# Fitting a minibinder to an NTF2 domain

A binder that covers a protein surface strips water from everything beneath it. That suits greasy side chains, but backbone groups and charges then need new partners. The site on this bacterial NTF2 domain protein posed both problems at once, with a leucine-rich helix, an exposed strand, and loops bearing aromatic and acidic residues.

Target sequence: MGELLSIIKTGLETEQSAIAGLKEPVVSEYFQTLNAGNFTATSQLFAVDGALQPPFEEVVIGPEAIAAYLEQEARGIELQPQQAESTLLNNGCTEVEVVGKVHTPWFSVNVCWMFILSPTKEIFLVKVELLAGLQDLLQMRNNKNNKQAAEL

Starting binder: QTFEEFLEELESIDIEELAKIAIEEYEKSGNMTFDEDLSDEEKLEFAKKFVRKQRKFFRRLIRKERKKVLKRLKKLQ

The two are predicted to dock like this:
Amino acid sequence: MGELLSIIKTGLETEQSAIAGLKEPVVSEYFQTLNAGNFTATSQLFAVDGALQPPFEEVVIGPEAIAAYLEQEARGIELQPQQAESTLLNNGCTEVEVVGKVHTPWFSVNVCWMFILSPTKEIFLVKVELLAGLQDLLQMRNNKNNKQAAEL
Amino acid sequence: QTFEEFLEELESIDIEELAKIAIEEYEKSGNMTFDEDLSDEEKLEFAKKFVRKQRKFFRRLIRKERKKVLKRLKKLQ
């Protein structure tokens, strides 16, 4: 009994110090299991038809396909969620937006995760977005064109 | 402002030049940070792959949107 309480207390203190605003245990478990390399456990957090959308790739649907995808593509990366914001939707689902970093042996990149959770706390969708997109880069160039037009 | 105009602009730029711009702007913004041990050549090779992957994704996305529009036009005939 005392050992269990110590484990729970340690986990709560770690979670509070690492991820501000994260209120949904299933989202914490997504990051914890994925970072531990337990991709089967990660996939079991998803609804039967739940989906993972990786950046710049086709959506991966269902726990079996998600586990296979993570086993192939998620080795050697570390997810570092930093801040989260939750919104209760009108249909009873919860949207959780998480910002943070992903670390690989070669680089670190800013990332946004958007989770849609069912009323029963299963993951319906995780959309992963790198904050290093070419669309934003080219929009900055278009702002230059607008300034030049105004000067003429 | 449209995805088609964005893709057209994106494909008008040489891959190596686009990769160099991306490295400079991403490191300047802090949105992507390369390991200090990487050579300039290694950074460039990664950035070229990264840019190619994004270009391929956006081209596929626009092809899917064009198919949706064509199906709607055929239904109206």
């Amino acid at each position: 009994m005392g050992e269990l309480l110590s484990i729970i207390k340690t986990g709560l203190e770690t979670e509070q110090s690492a991820i501000a605003g994260l209120k949904e245990p299933v989202v914490s478990e997504y990051f914890q299991t994925l970072n531990a390399g337990n991709f089967t456990a990660t996939s079991q957090l998803f609804a039967v038809d739940g989906a993972l959308q990786p950046p710049f790739e086709e959506v991966v649907i269902g726990p079996e396909a998600i586990a296979a995808y993570l086993e192939q593509e998620a080795r050697g990366i570390e997810l570092q969620p930093q801040q989260a914001e939750s919104t209760l939707l009108n249909n009873g689902c919860t949207e959780v937006e998480v910002v943070g970093k992903v670390h690989t042996p070669w680089f670190s990149v800013n990332v946004c995760w958007m989770f849609i959770l069912s009323p029963t706390k299963e993951i319906f969708l995780v959309k992963v977005e790198l904050l290093a997109g070419l669309q934003d880069l080219l929009q900055m160039r278009n702002n230059k064109n607008n300034k030049q037009a105004a000067e003429l | 402002q449209t995805f088609e105009e964005f893709l057209e602009e994106l494909e008008s730029i040489d891959i190596e030049e686009l990769a160099k711009i991306a490295i400079e702007e991403y490191e300047k913004s802090g949105n992507m940070t390369f390991d200090e041990d990487l050579s300039d050549e290694e950074k460039l090779e990664f950035a070229k792959k990264f840019v190619r992957k994004q270009r391929k994704f956006f081209r596929r996305l626009i092809r899917k949107e064009r198919k949706k529009v064509l199906k709607r036009l055929k239904k109206l005939q």

The binder was a 77-residue minibinder with three helices and a short strand. At each step, a script made substitutions in the parent sequence, the best binder so far, and the variant was compared with that parent. All structures and outcomes here came from computer prediction, and none was measured in a lab.

## Step 1: Tyr26Met/Gln54Glu

Tyr26Met/Gln54Glu was a poorer predicted binder. In the parent, Tyr26 in the second helix and Gln54 in the third both hydrogen-bonded to the target's backbone at Ala132 and Leu134, with Tyr26 also reaching Gly133. Methionine has no hydroxyl, and glutamate trades a hydrogen-bond donor for a charge, so either could have disrupted this network. The variant could not be placed reliably on the target.

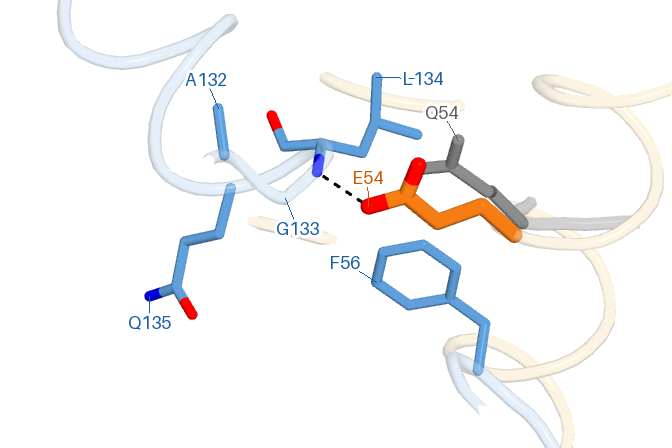
Gln54Glu near the target's Phe56 and Ala132 to Gln135, with the old side chain gray, the new one orange and target residues blue. These views use one predicted model apiece and draw its polar contacts as dashes; the text goes by what most predictions agree on, which may be fewer bonds.

## Step 2: Leu18Lys/Phe50Ser

Leu18Lys/Phe50Ser was far inferior by the score. Leu18, in the binder's second helix, had touched the target's Leu134, while Phe50 in the third lay against the target's Phe56, Leu130 and Ala132. No dependable pose emerged. Putting a charge and a small polar group into greasy surroundings probably cost packing, though their shares could not be separated.

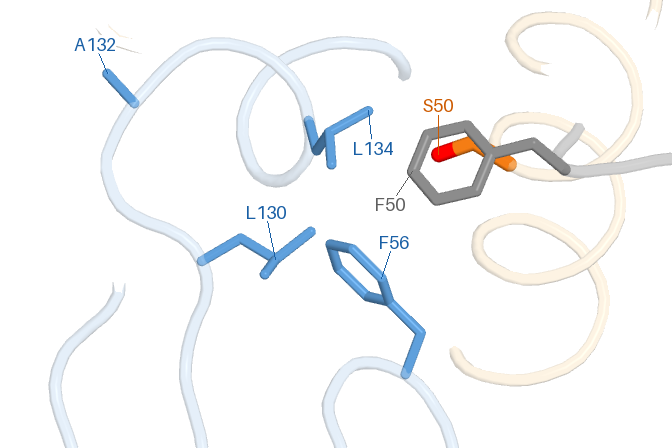
Phe50Ser with the target's Phe56, Leu130, Ala132 and Leu134.

## Step 3: Leu10Tyr/Phe58Tyr

Leu10Tyr/Phe58Tyr gave a poorer predicted binder, with an uncertain pose. The binder's Leu10 had rested on the target's Leu134 and Leu138 from the first helix, whereas its Phe58 only grazed the target's Phe56 from the third. A bulky, polar-tipped ring may have fitted badly against the two leucines, but the added hydroxyl at position 58 could also have mattered.

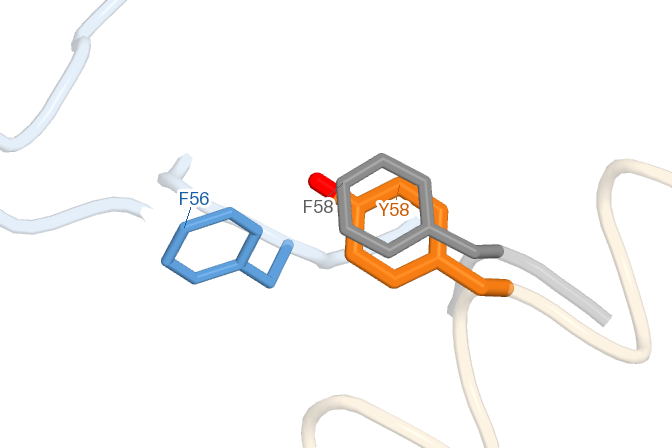
Phe58Tyr beside the target's Phe56, with the variant overlaid on the parent's pose.

## Step 4: Phe57Asn

On its own, Phe57Asn was inferior by the score. The binder's Phe57, in the third helix, had packed against the target's Phe56. Asparagine offers much less nonpolar surface, and the loss of a trustworthy pose suggested that this ring-to-ring contact helped seat the binder.

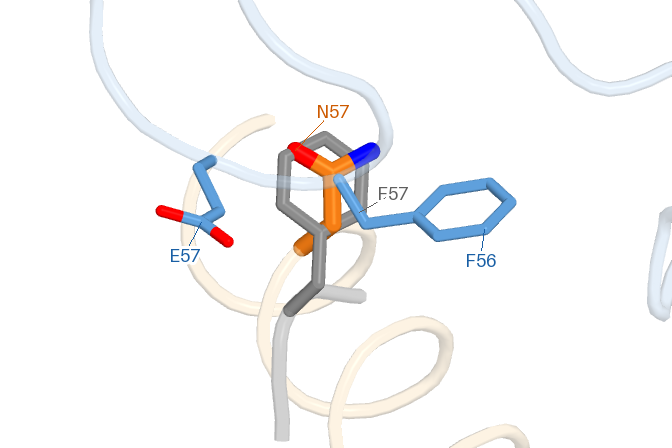
Phe57Asn with the target's Phe56 and Glu57.

## Step 5: Glu9Tyr/Lys64Leu

With Glu9Tyr/Lys64Leu, the design became a poorer predicted binder. Glu9, in the binder's first helix, had leaned on the target's Leu138, and Lys64 in the third had formed a salt bridge with the target's Glu58. Leucine cannot keep that bridge, and tyrosine removed an acid near the target's Arg141. Either might explain the result, but the pose was too uncertain to tell.

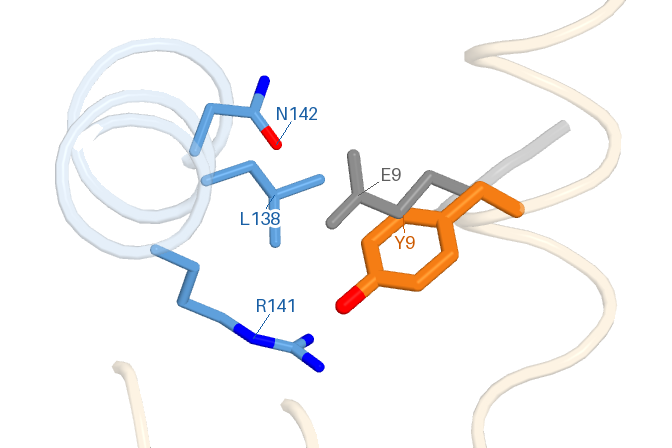
Glu9Tyr near the target's Leu138, Arg141 and Asn142, with the variant overlaid on the parent's pose.

## Step 6: Leu18Val

Leu18Val proved inferior by the score and left the binder's position in doubt. Valine is nonpolar too, but it is shorter and less comfortable in a helix, so it may have failed to reach the target's Leu134. Together with the lysine variant, this suggested that binder position 18 needed length as well as grease.

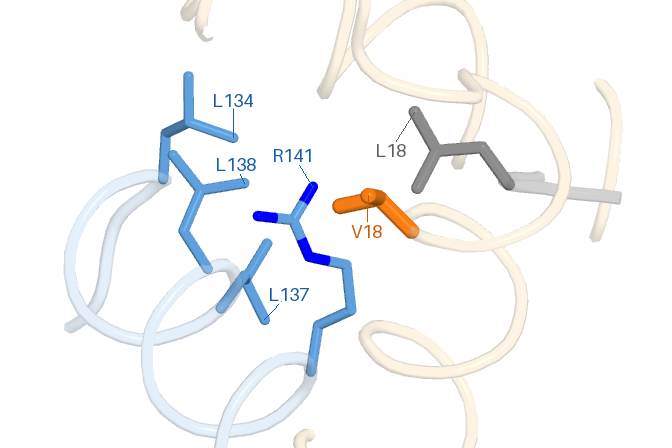
Leu18Val with the target's Leu134, Leu137, Leu138 and Arg141.

## Step 7: Asn31Leu/Thr33Leu

The Asn31Leu/Thr33Leu variant was a poorer predicted binder. Both positions kept their backbone hydrogen bonds to the target's strand, at Asn110 and Ser108 respectively. However, Asn31, in the loop before the binder's strand, had also bonded to the target's Asn110 side chain and Leu131 backbone. Leucine lost those bonds and packed on the target's Ala132 instead of Leu131, probably a bad exchange.

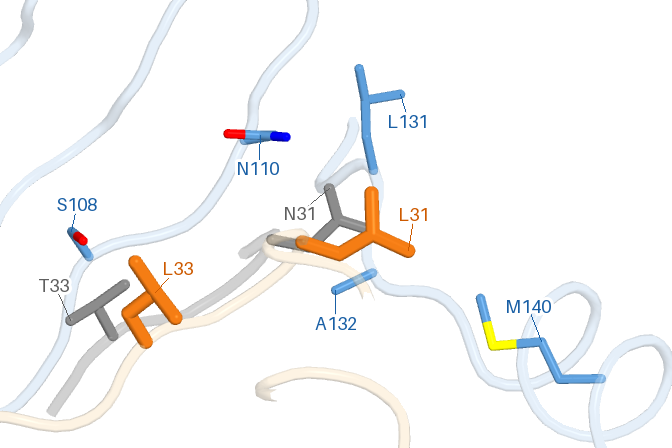
Asn31Leu/Thr33Leu with the target's Ser108, Asn110, Leu131, Ala132 and Met140.

## Step 8: Tyr26Val

Tyr26Val was a much poorer predicted binder, with no convincing pose. This isolated a position changed in step 1. Valine has neither the reach of the binder's tyrosine nor its hydroxyl, so it presumably lost both the packing on the target's Ala132 and the hydrogen bonds to the backbone there.

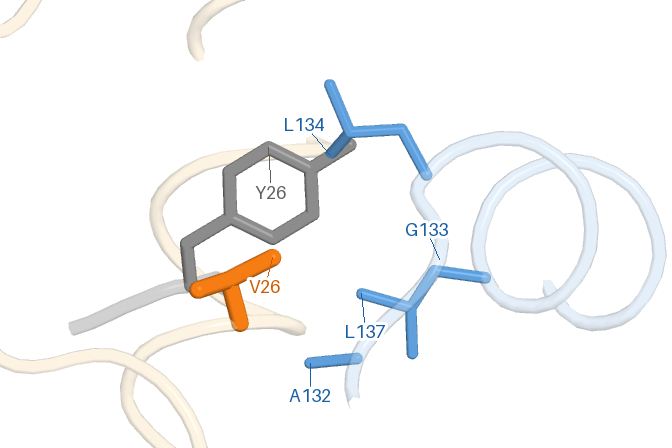
Tyr26Val with the target's Ala132, Gly133, Leu134 and Leu137.

## Step 9: Phe6Val/Phe57Tyr

By the score, Phe6Val/Phe57Tyr was inferior. Phe6, in the binder's first helix, had covered the target's Leu134, Gln135 and Leu138, and valine is considerably smaller. At binder position 57, tyrosine kept the ring that had met the target's Phe56 but added a hydroxyl near an acidic loop. With the pose unresolved, neither substitution could be singled out.

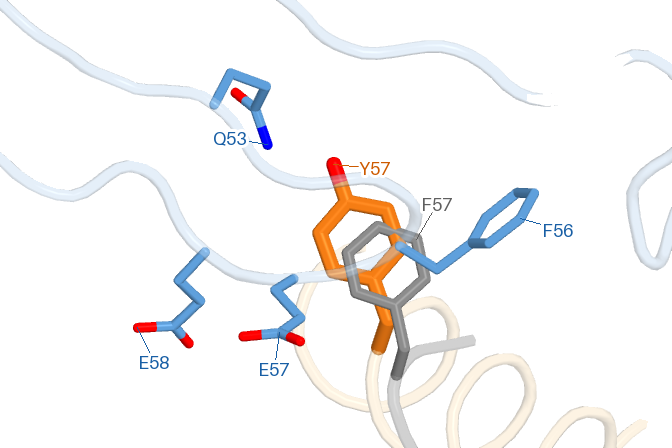
Phe57Tyr with the target's Gln53, Phe56, Glu57 and Glu58.

## Step 10: Thr33Ile/Phe46Ile

Thr33Ile/Phe46Ile was a better predicted binder and became the parent sequence. Ile33 kept the backbone bond to the target's Ser108, and its branched shape suits a strand. In the binder's third helix, Phe46 had touched only the target's Phe107, whereas Ile46 met Trp106 as well. The binder's Glu9 also gained a hydrogen bond to the target's Asn142. Broader packing plausibly helped, although neither substitution was tested alone.

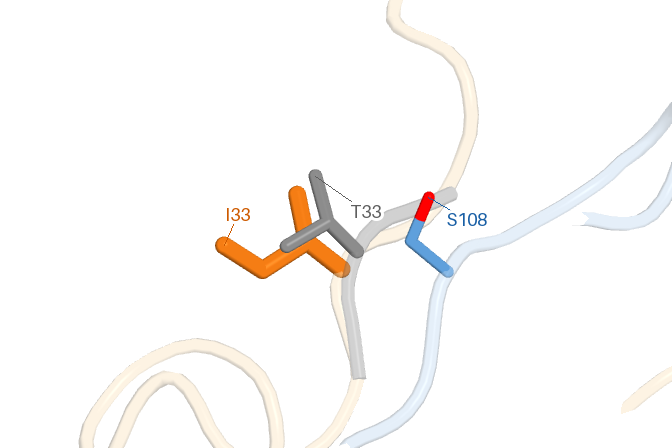
Thr33Ile beside the target's Ser108.

## Step 11: Met32Leu/Phe50Met

Met32Leu/Phe50Met was superior by the score and was carried forward. On the binder's strand, Leu32 retained the target's Phe107 and Val109 but let go of Ala132. Met50 left the target's Leu130 and Ala132 for Phe107. Elsewhere, the binder's Gln1 replaced Glu9 as the partner of the target's Asn142, amid other small shifts.

The substitutions may have improved the fit around the target's Phe107. Read alongside step 2, the result suggested that binder position 50 could do without a ring if it stayed nonpolar.

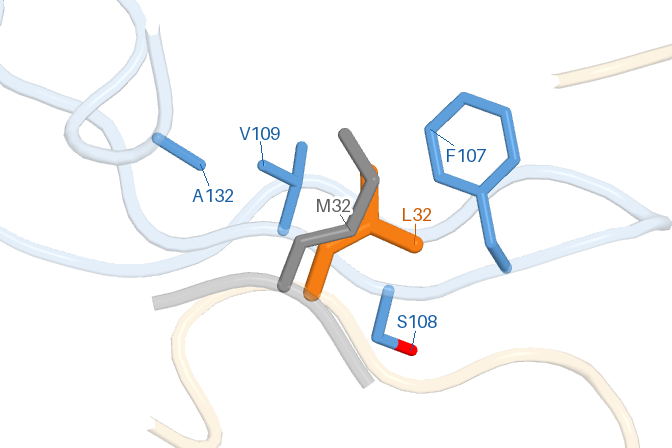
Met32Leu with the target's Phe107, Ser108, Val109 and Ala132.

## Step 12: Ile46Tyr/Lys53Leu

Ile46Tyr/Lys53Leu made a far poorer predicted binder. Tyr46 packed on and hydrogen-bonded to the target's Trp106, but it lost contact with Phe107, as did the binder's Met50. Also in the third helix, Leu53 touched the target's Phe56 but gave up the lysine's salt bridge to the target's Glu57. The new contacts apparently could not repay the lost packing and charge pairing.

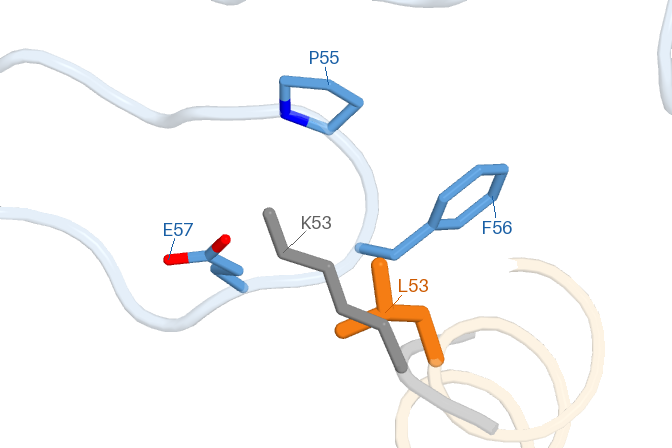
Lys53Leu with the target's Pro55, Phe56 and Glu57.

## Step 13: Leu10Tyr/Val51Trp

Leu10Tyr/Val51Trp came out far inferior by the score and had no reliable pose. The binder's Leu10 and Val51 had both contacted the target's Leu134, from the first and third helices. Two large rings probably crowded that space. Tyr10 had also featured in step 3, though again with a companion substitution.

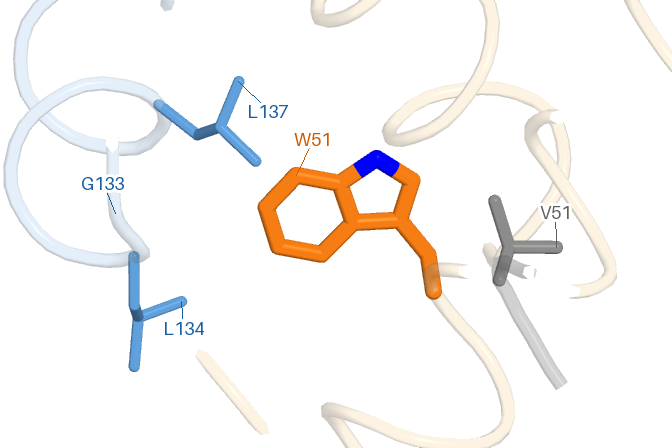
Val51Trp with the target's Gly133, Leu134 and Leu137.

## Step 14: Leu32Phe/Val51Met

Leu32Phe/Val51Met was a poorer predicted binder. Both larger side chains kept their old partners, with Phe32 adding the target's Ala132 and Met51 adding its Leu137. The binder's Ile13 also reached the target's Arg141. These gains did not explain the outcome, though the extra bulk may have strained the fit.

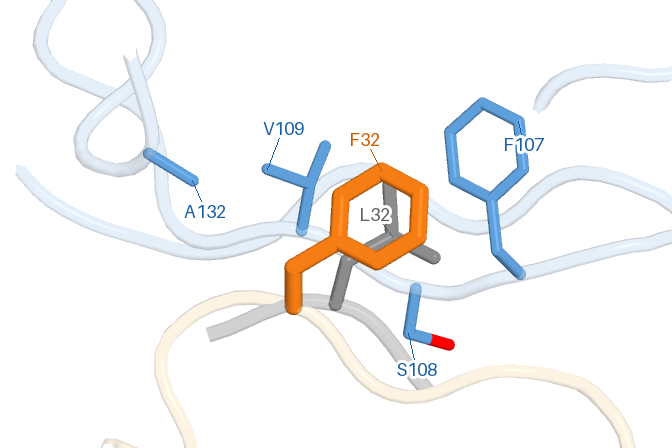
Leu32Phe with the target's Phe107, Ser108, Val109 and Ala132.

## Step 15: Phe6Glu

Phe6Glu left the score essentially unchanged, and the parent was kept. The ring had packed on the target's Gln135 and Leu138, while glutamate found no lasting partner. The binder's Glu9 lost a salt bridge to the target's Arg141, but its Glu17 and Leu18 now touched that arginine, and Leu18 also reached the target's Leu138. The second helix may have compensated for the first.

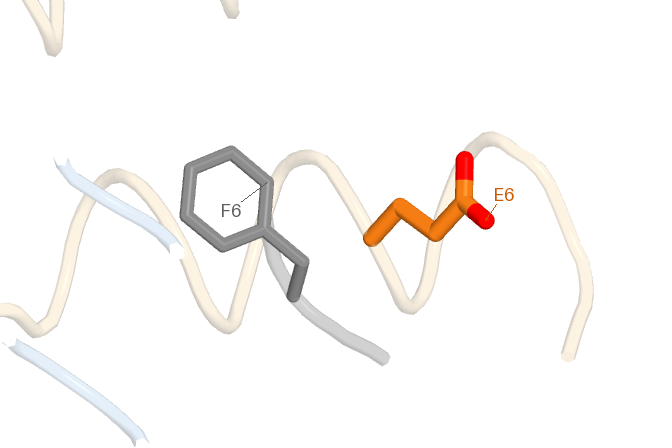
Phe6Glu, with the old binder overlaid on the new pose and no target residue near enough to draw.

## Step 16: Ala22Met

Ala22Met was superior by the score and became the new parent. Alanine, in the binder's second helix, had made no consistent contact, whereas methionine reached the target's Leu134. Its long, flexible side chain likely filled spare room. The binder's Phe6 regained the target's Leu134, Tyr26 bonded to the target's Gly133 backbone, and Glu25 paired with the target's Lys144, although a few other contacts lapsed.

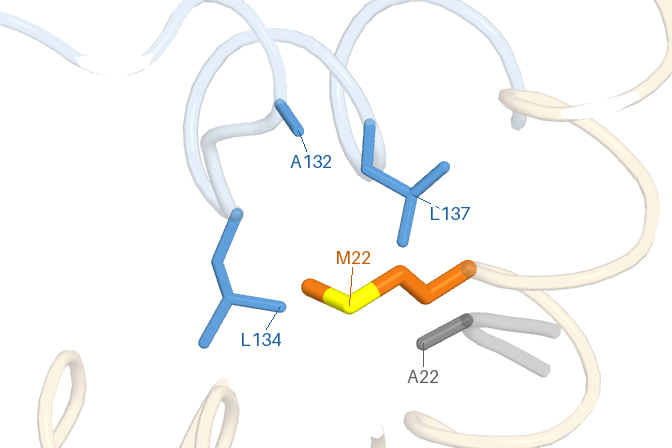
Ala22Met with the target's Ala132, Leu134 and Leu137.

## Step 17: Phe6Leu/Ile33Glu

Phe6Leu/Ile33Glu was much inferior by the score. Glu33 kept the backbone bond to the target's Ser108 and added a salt bridge to its Lys101. Leu6 lost the ring's contacts with the target's Leu134, Gln135 and Leu138, and the binder's Glu9 and Leu10 also came away from that helix. An earlier parent had tolerated losing Phe6, so the cause was unclear. The ring may have mattered more alongside Met22, or glutamate may have suited the strand poorly.

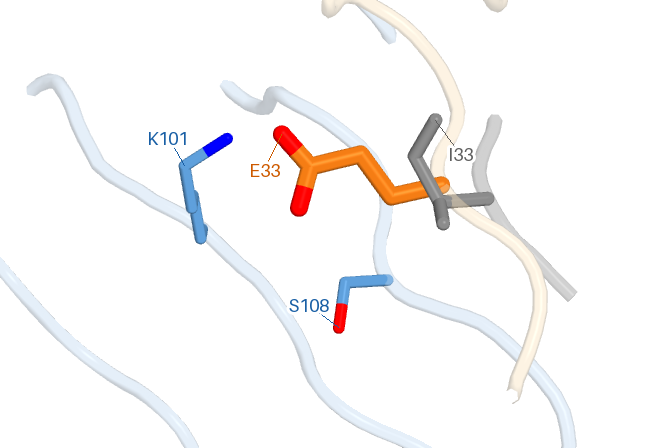
Ile33Glu with the target's Lys101 and Ser108.

## What the predictions favor

The best design came from step 16 and carried Ala22Met/Met32Leu/Thr33Ile/Phe46Ile/Phe50Met. It was a far better predicted binder than the starting design, and its interface was modelled with confidence.

Final binder: QTFEEFLEELESIDIEELAKIMIEEYEKSGNLIFDEDLSDEEKLEIAKKMVRKQRKFFRRLIRKERKKVLKRLKKLQ

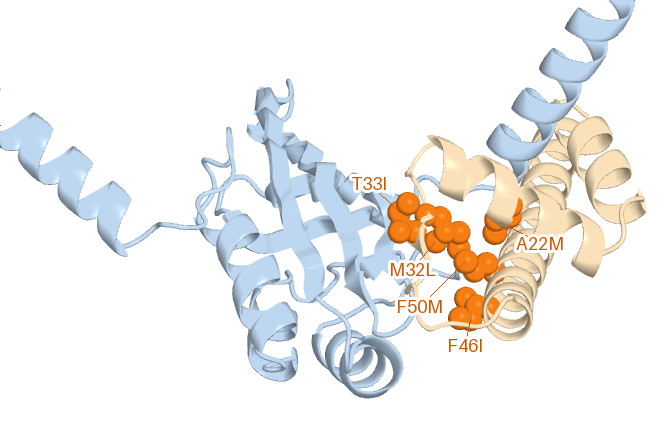
The final complex, with the target pale blue, the binder pale orange and side chains that differ from the start shown as orange spheres.

The predictions favored a nonpolar cradle for the target's Leu134, Leu137 and Leu138, built from the binder's Leu10, Ile21, Met22 and Val51, with Phe6 apparently less essential. Lengthening position 22 helped and shortening Leu18 hurt, while every variant with a larger residue at 10 or 51 fared worse.

Around the target's Trp106, Phe107 and Val109, the preferred binder residues were medium-sized and aliphatic: Leu32 and Ile46, with Ile33 pairing through its backbone. Met50 accompanied an improvement but had no steady contact in the final model. The target's Phe56 was best served by the binder's Phe57.

Polar groups were favored where they had specific partners. The binder's Tyr26, Asn31 and Gln54 bonded to the target's backbone between Leu131 and Leu137. Its Lys53 and Arg60 paired with the target's Glu57 and Glu58, and its Glu17 and Glu25 with the target's Arg141 and Lys144. The predictions argued against trading such bonds for grease, putting polar residues at binder positions 18, 50 or 57, and adding bulk where side chains already fitted.